# Editing a nanobody against a Nocardia kinase

The target was a serine/threonine protein kinase from Nocardia stercoris.

Target sequence: MAAAGPAEASTAWGAASVCGSGYWPLDQHSLGISTVYLAYNGSTDCVVNWLDTAHEGQRTFLGADVETAALRQDDYDFYYHYAGPVRLNAPGQCIYWGGMVGTDANHLSGNWQSGASHCN

Starting nanobody, numbered sequentially along its chain: EVQLVESGGGLVQPGGSLRLSCAASGFTFNFFVMAWFRQAPGKEREGVSGIRRNRGITYYADSVKGRFTISSDNAKNTVYLQMNSLRPEDTAVYYCARGSPFLIVTLDPEDFDYWGKGTLVTVSS

Predicted starting complex, target first:
């Protein structure tokens, strides 16, 4: 049924829920029509880039990413709600996290990646 | 509709300088990794330099460090390669290429999705 329960909302806790059991929000960054959320479960960082209420349900180019100096996880394609979750276990290492949003891969209205973060 | 157009190549004596330009259109320029590659006759295409603006990073092949400088002018949608102290082994066709906004530091040609037609640089006496 289309209304079996509401879809997860574009919130820090909604993104943490998409990341999985035991995740809590750490940080977020707006890209205008979407927000990139960073969540953590005590060992693994997780990133979700979620469309705002006005754009959710519209086919939109979205990306989410998390990386260290040596490793990277990303997810980008056309989505209706959010990109991700993408996860990296990086104990003792700084991460860089971010996302992108646009009408297609060539025409982005937002793109951002953090500086060195969450370096334990 | 994505286009990359190189210019500025030519014939120059060893020790000379050239500035290459790459005019970009058809995409949101500021968000993408831009790079220069080169290919000499009979050799594989190799990465020269790249610029990743979302982390403020430039990178260079060891063979060009200290001699070449990559830069961009976001208002003009243009990437530059300033080439100083040129040597005969720098002779090649130089290509501008576009990579994903999330591309990591290494210059692997497989990671670049659009390429210019190239501009020839010849360094000889």
């Amino acid at each position: 049924m289309a209304a079996a329960g509401p879809a997860e909302a574009s919130t820090a806790w909604g993104a943490a829920s998409v990341c999985g059991s035991g995740y809590w929000p750490l940080d977020q960054h707006s890209l205008g029509i979407s927000t990139v959320y960073l969540a953590y479960n005590g060992s693994t960082d997780c990133v979700v880039n979620w469309l705002d209420t006005a754009h959710e349900g519209q086919r939109t180019f979205l990306g989410a990413d998390v990386e260290t100096a040596a490793l990277r996880q990303d997810d980008y394609d056309f989505y209706y709600h959010y990109a991700g979750p993408v996860r990296l276990n990086a104990p003792g290492q700084c991460i860089y996290w971010g996302g992108m949003v646009g009408t297609d891969a060539n025409h982005l209205s937002g793109n951002w990646q953090s500086g060195a973060s969450h370096c334990n | 509709e994505v286009q990359l157009v190189e210019s500025g190549g030519g014939l120059v004596q060893p020790g000379g300088s050239l500035r290459l330009s790459c005019a970009a259109s058809g995409f949101t320029f500021n968000f993408f990794v831009m790079a220069w590659f080169r290919q000499a006759p009979g050799k594989e295409r190799e990465g020269v330099s790249g610029i990743r603006r979302n982390r403020g990073i430039t990178y260079y092949a060891d063979s060009v460090k200290g001699r070449f400088t990559i830069s961009s002018d976001n208002a003009k949608n243009t990437v530059y390669l300033q080439m100083n102290s040129l040597r005969p082994e720098d002779t090649a066709v130089y290509y501008c290429a576009r990579g994903s906004p999330f591309l990591i530091v290494t210059l692997d040609p497989e990671d670049f999705d659009y390429w210019g037609k190239g501009t020839l640089v010849t360094v000889s006496s």

All structures and outcomes here came from computational predictions, not from measurements.

## Variant 1

The binder's edits were F to V at position 31, in CDR1, and L to Y at position 103, in CDR3. F31 lay against target L108, G110 and N111, while L103 had no stable partner. After these edits, predicted affinity fell below that of the starting design, which remained the reference. The model could not place the variant reliably, perhaps because valine covered less surface.

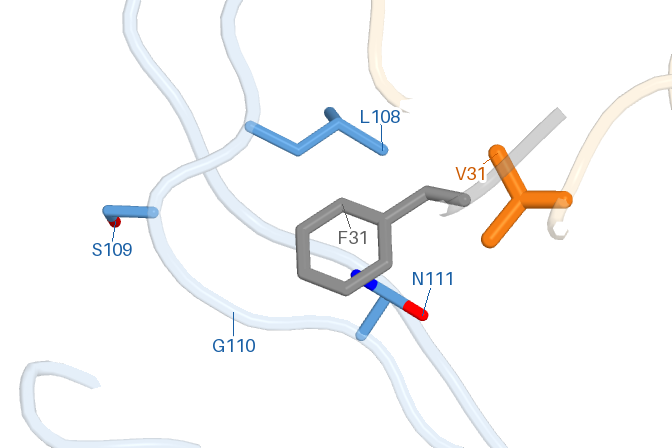
F31V near target L108, G110 and N111, with the old side chain gray, the new one orange and the target blue. These views use one predicted model apiece and draw its polar contacts as dashes; the text counts only contacts that most of the models share.

## Variant 2

In CDR3, S to A at position 100 accompanied L to Y at position 103. S100 only grazed target Y76. When modeled, the pair appeared to impair binding. No dependable pose emerged, and the sparse original contacts did not explain why.

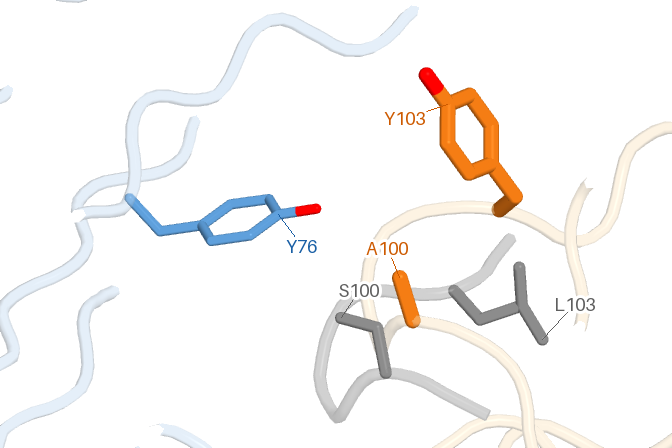
S100A and L103Y, with target Y76.

## Variant 3

Next in CDR3 came R to Y at position 98 and F to S at position 102. R98 hydrogen-bonded to target N106, and F102 nestled among target D65, R72, Y76, G99 and M100. Introducing both edits sharply lowered predicted affinity and left the pose uncertain. Losing either the hydrogen bond or the ring at 102 could have been responsible.

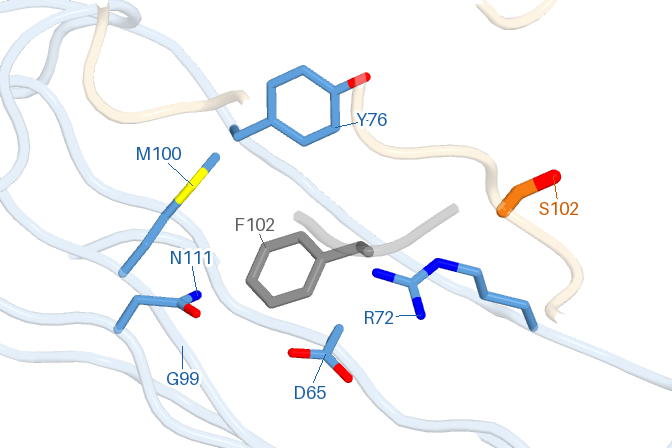
F102S overlaid on the reference pose, near target R72, Y76 and M100.

## Variant 4

This variant combined L to Y at position 103 with V to T at position 105. Neither original CDR3 residue touched the target consistently. The resulting interface was predicted to bind far worse. No reliable pose was found, and the contacts offered no explanation.

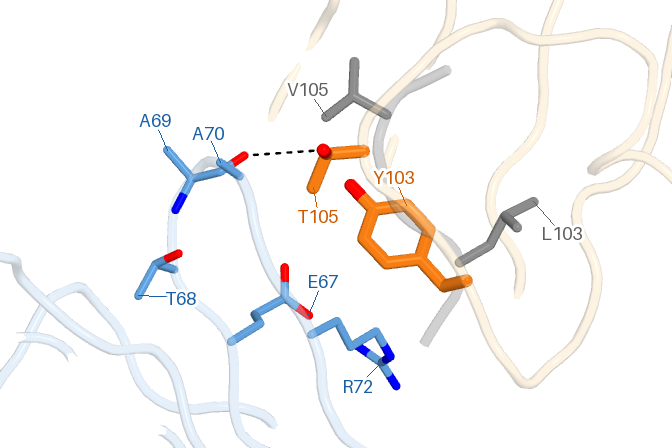
L103Y and V105T, with target E67, A70 and R72.

## Variant 5

The edits were F to H at position 31 and P to Y at position 101. F31 covered target L108 and N111, while P101 in CDR3 brushed those residues and M100. Afterward, the binder showed a large loss in computed affinity and no clear pose. A more polar ring at 31 or extra bulk at 101 may have suited this shared patch poorly.

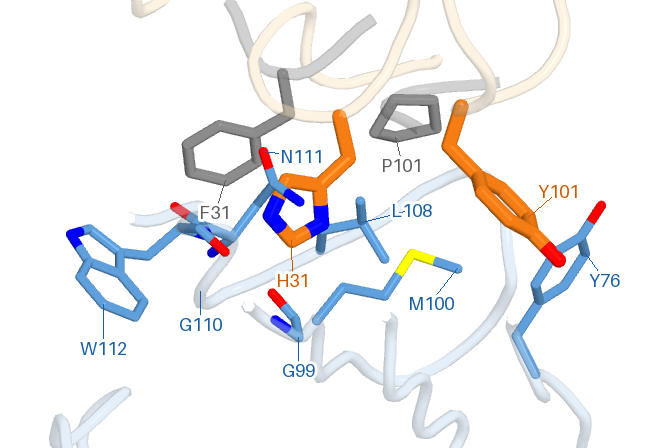
F31H and P101Y overlaid on the reference pose, near target M100, L108 and N111.

## Variant 6

T to Y at position 28 was paired with P to R at the lightly engaged position 101. T28, in CDR1, hydrogen-bonded to the target backbone at N106 and L108. In the model, binding appeared severely impaired, and placement was uncertain. Tyrosine may not have fitted where the short threonine approached the backbone, although arginine could also have contributed.

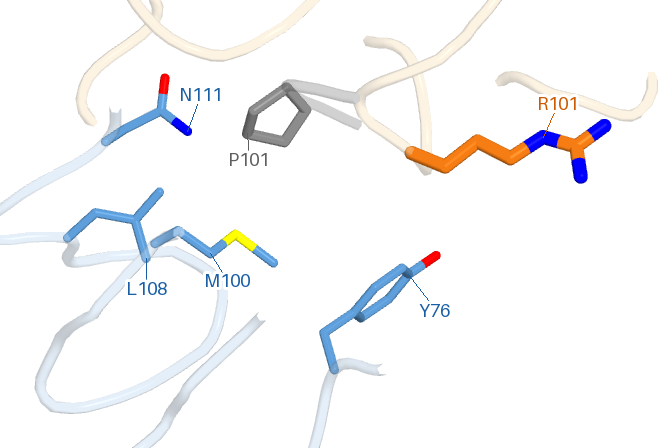
P101R overlaid on the reference pose, near target Y76, M100, L108 and N111.

## Variant 7

Three edits came together: G to Y at position 26, F to Y at position 31 and R to I at position 98. The backbone of G26, in CDR1, hydrogen-bonded to target H107, while F31 met target L108 and R98 met target N106. Introducing them greatly lowered predicted affinity, leaving no trustworthy pose. Disruption along this one stretch of the target was a plausible cause.

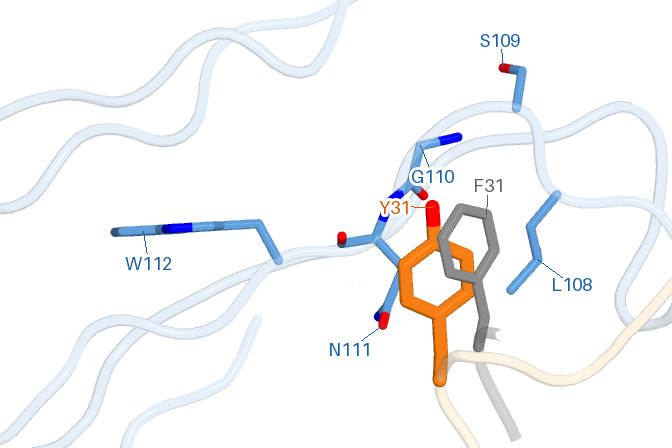
F31Y overlaid on the reference pose, near target L108, G110 and N111.

## Variant 8

This variant carried F to V at position 31, P to K at position 101 and L to Y at position 103. Of the old residues, only F31 made substantial contact, at target L108, G110 and N111. The interface was predicted to bind far better, and this became the reference.

The pose shifted. V31 touched target L108 and N111, Y103 lay against target R72, and K101 had no lasting partner. Binder T28 gained packing against L108 and binder N30 a hydrogen bond to N111, while some contacts with target D65, N106 and Q113 disappeared. Only the edit at 101 separated this from variant 1, so it made the difference in this background, possibly by letting CDR3 rearrange without the rigid proline.

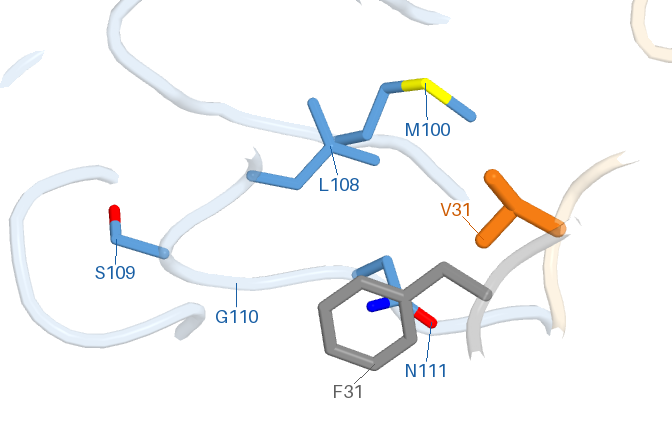
F31V, with target M100, L108 and N111.

## Variant 9

The edits were G to Q at position 26, T to Y at position 28 and R to A at position 98. G26 skimmed target N106 and H107, while T28 and R98 both hydrogen-bonded to N106. After the edits, predicted affinity dropped far below the reference. The pose was unresolved, plausibly because the hydrogen bonds around N106 were disturbed.

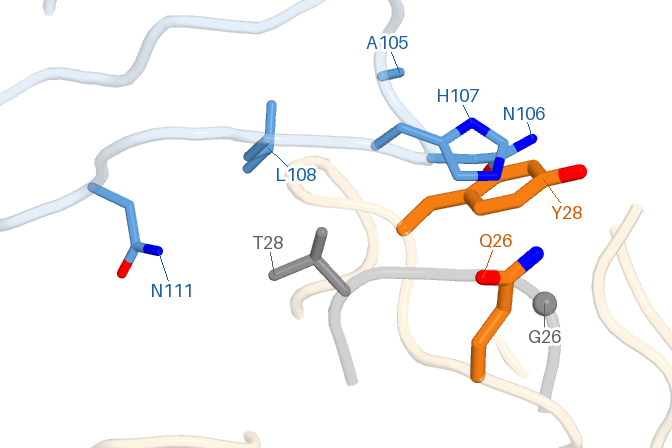
T28Y and G26Q overlaid on the reference pose, near target N106, H107 and L108.

## Variant 10

T to L at position 28 joined R to D at position 52 and Y to Q at position 103. T28 held the target backbone, R52 in CDR2 formed a salt bridge with target E67, and Y103 rested on target R72. Modeled together, the edits appeared to weaken binding greatly. The binder adopted a different pose, with L28 against target G14 and W50, and neither D52 nor Q103 steadily engaged. Changing anchors in all three loops probably undermined the original site.

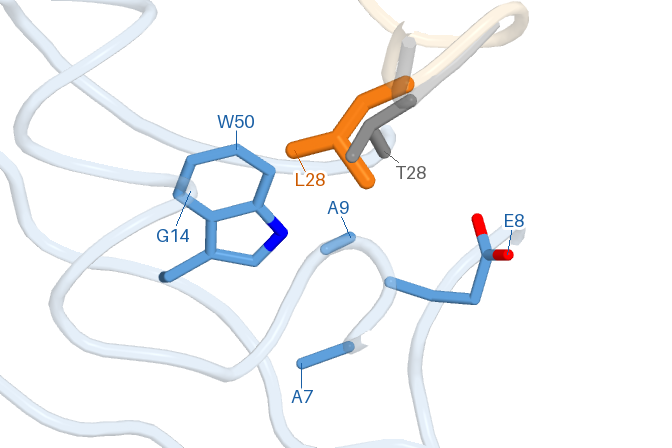
T28L near target G14 and W50, with the old binder overlaid on the new pose.

## Variant 11

Both edits lay in CDR3: F to Y at position 102 and P to E at position 109. F102 sat against target Y76 and M100, whereas P109 made no regular contact. Introducing them raised predicted affinity, and both were carried forward. Y102 kept the packing and added a hydrogen bond to the backbone of target A105. Its hydroxyl was a likely contributor, though an indirect effect of E109, which found no partner, could not be excluded.

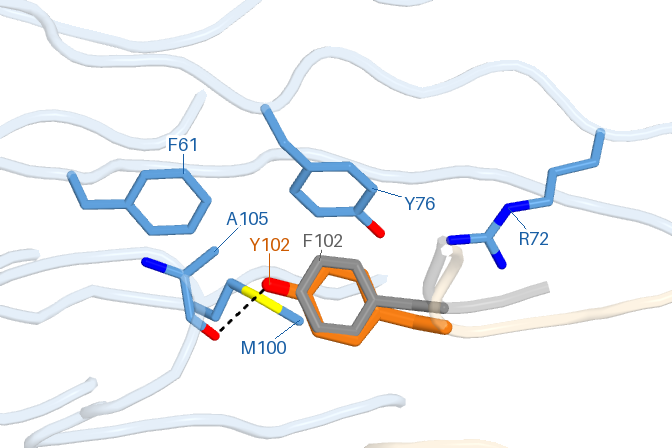
F102Y, with target Y76, M100 and A105.

## Variant 12

Y to F at position 102 and Y to F at position 103 altered the rings lying on target Y76 and M100, and on R72, respectively. For this variant, computed binding was far worse. Both rings still packed, but the bond to target A105 vanished, as did that between binder G26 and target H107. This suggested that at least one hydroxyl mattered.

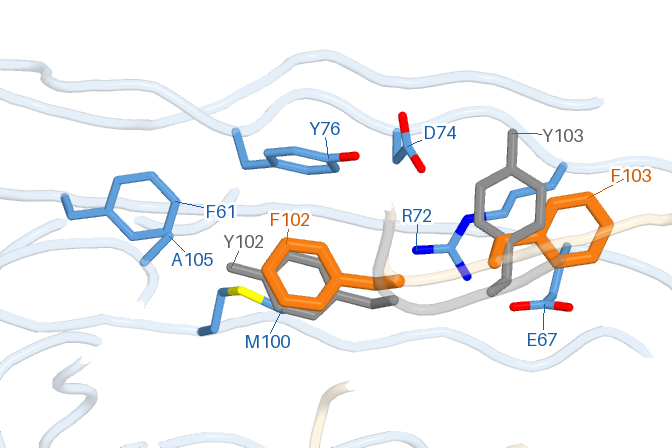
Y102F and Y103F, with target R72, Y76, M100 and A105.

## Variant 13

The edits were F to W at position 32, in CDR1, and Y to W at position 103. The old rings touched target N106 and R72, respectively. Afterward, the binder lost predicted affinity relative to the reference. W32 met target A105 instead, W103 stayed on R72, and binder G26 lost its bond to target H107. The larger rings may have nudged CDR1 out of position.

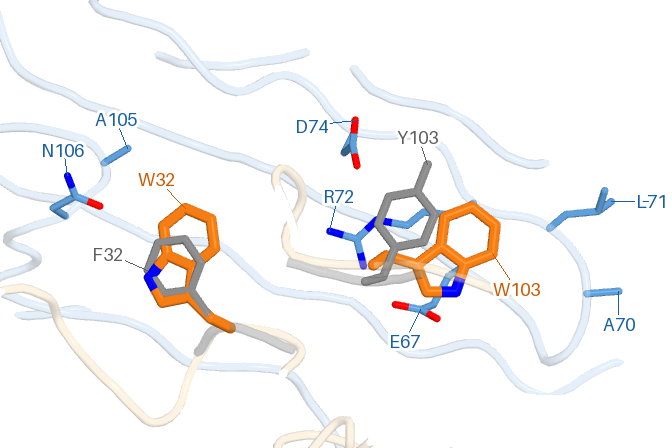
Y103W and F32W, with target R72, A105 and N106.

## Variant 14

R to L at position 53, in CDR2, accompanied V to T at position 105. Neither old residue had a persistent target contact. When modeled, the pair appeared to enhance binding, and this variant became the reference. The new residues were no more engaged, so contacts did not explain the gain. The same edit at 105 had been part of a large loss in variant 4, in a different context.

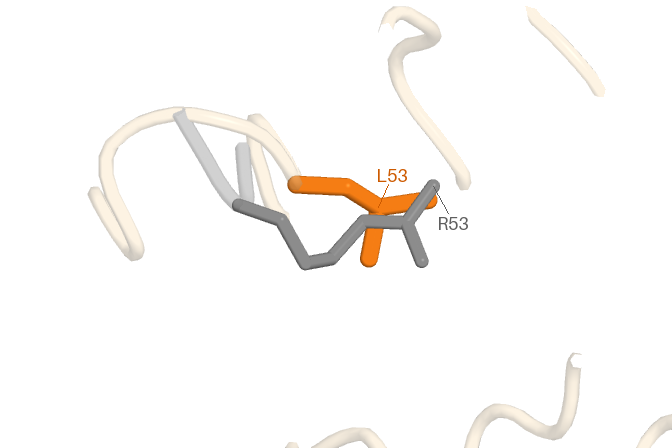
R53L, with no target residue close enough to draw.

## Variant 15

This variant combined N to E at position 30, R to Y at position 52 and R to Q at position 55. N30 hydrogen-bonded to target N111, both CDR2 arginines formed salt bridges with target E67, and R55 also touched target Y96. Introducing the edits steeply lowered expected affinity, with no convincing pose. Removing the positive charges facing E67 was a likely factor, though it was not tested alone.

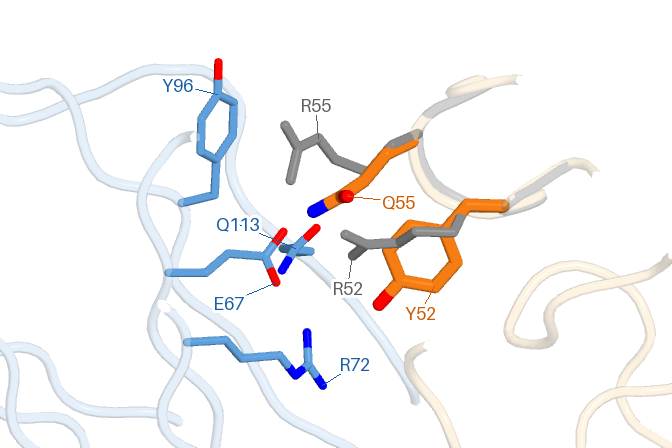
R52Y and R55Q overlaid on the reference pose, near target E67, R72 and Y96.

## Variant 16

The edits were F to V at position 32 and R to L at position 98. F32 lightly contacted target A105 and N106, and R98 hydrogen-bonded to N106. This interface was predicted to bind far worse, and its geometry was uncertain. Leucine's side chain cannot form that bond, which may explain part of the loss.

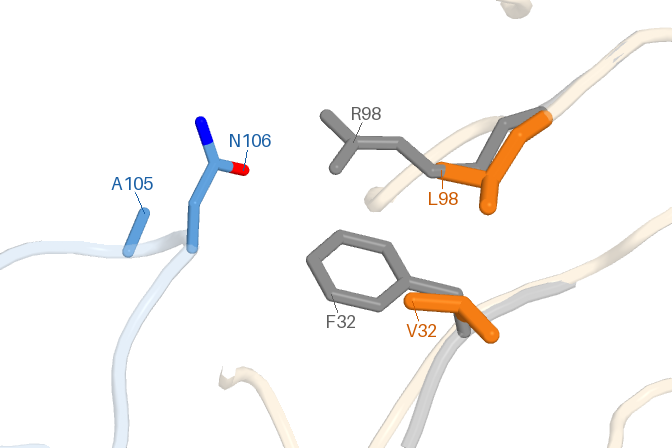
F32V and R98L overlaid on the reference pose, near target A105 and N106.

## What the target wants from a binder

Variant 14 was best overall, with far better predicted binding than the start. It carried V31, L53, K101, Y102, Y103, T105 and E109.

Final sequence: EVQLVESGGGLVQPGGSLRLSCAASGFTFNVFVMAWFRQAPGKEREGVSGIRLNRGITYYADSVKGRFTISSDNAKNTVYLQMNSLRPEDTAVYYCARGSKYYITTLDEEDFDYWGKGTLVTVSS

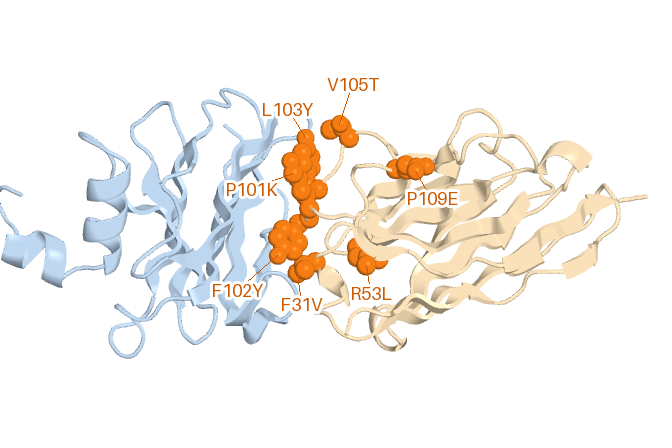
The final complex, with the target pale blue, the binder pale orange and side chains that differ from the start as orange spheres.

The predictions favored three groups of contacts. The first was a hydrogen-bond network along target N106 to L108, supplied by the backbone of binder G26, the small polar T28 and the long donor R98. Beside it, binder F27 leaned on N106, N30 bonded to target N111, and the compact hydrophobic V31 met target M100 and L108. The second was positive charge from binder R52 and R55 facing target E67. The third was a pair of binder tyrosines: Y102 against target Y76 and M100 with a bond to A105, and Y103 against target R72.

The predictions also favored lysine over proline at binder position 101 when V31 and Y103 were present. They disfavored variants with bulky residues at 28, replacements for R98 or the arginines facing E67, phenylalanine at both 102 and 103, or tryptophan at both 32 and 103. Because edits came in groups, these warnings apply most firmly to the combinations tried.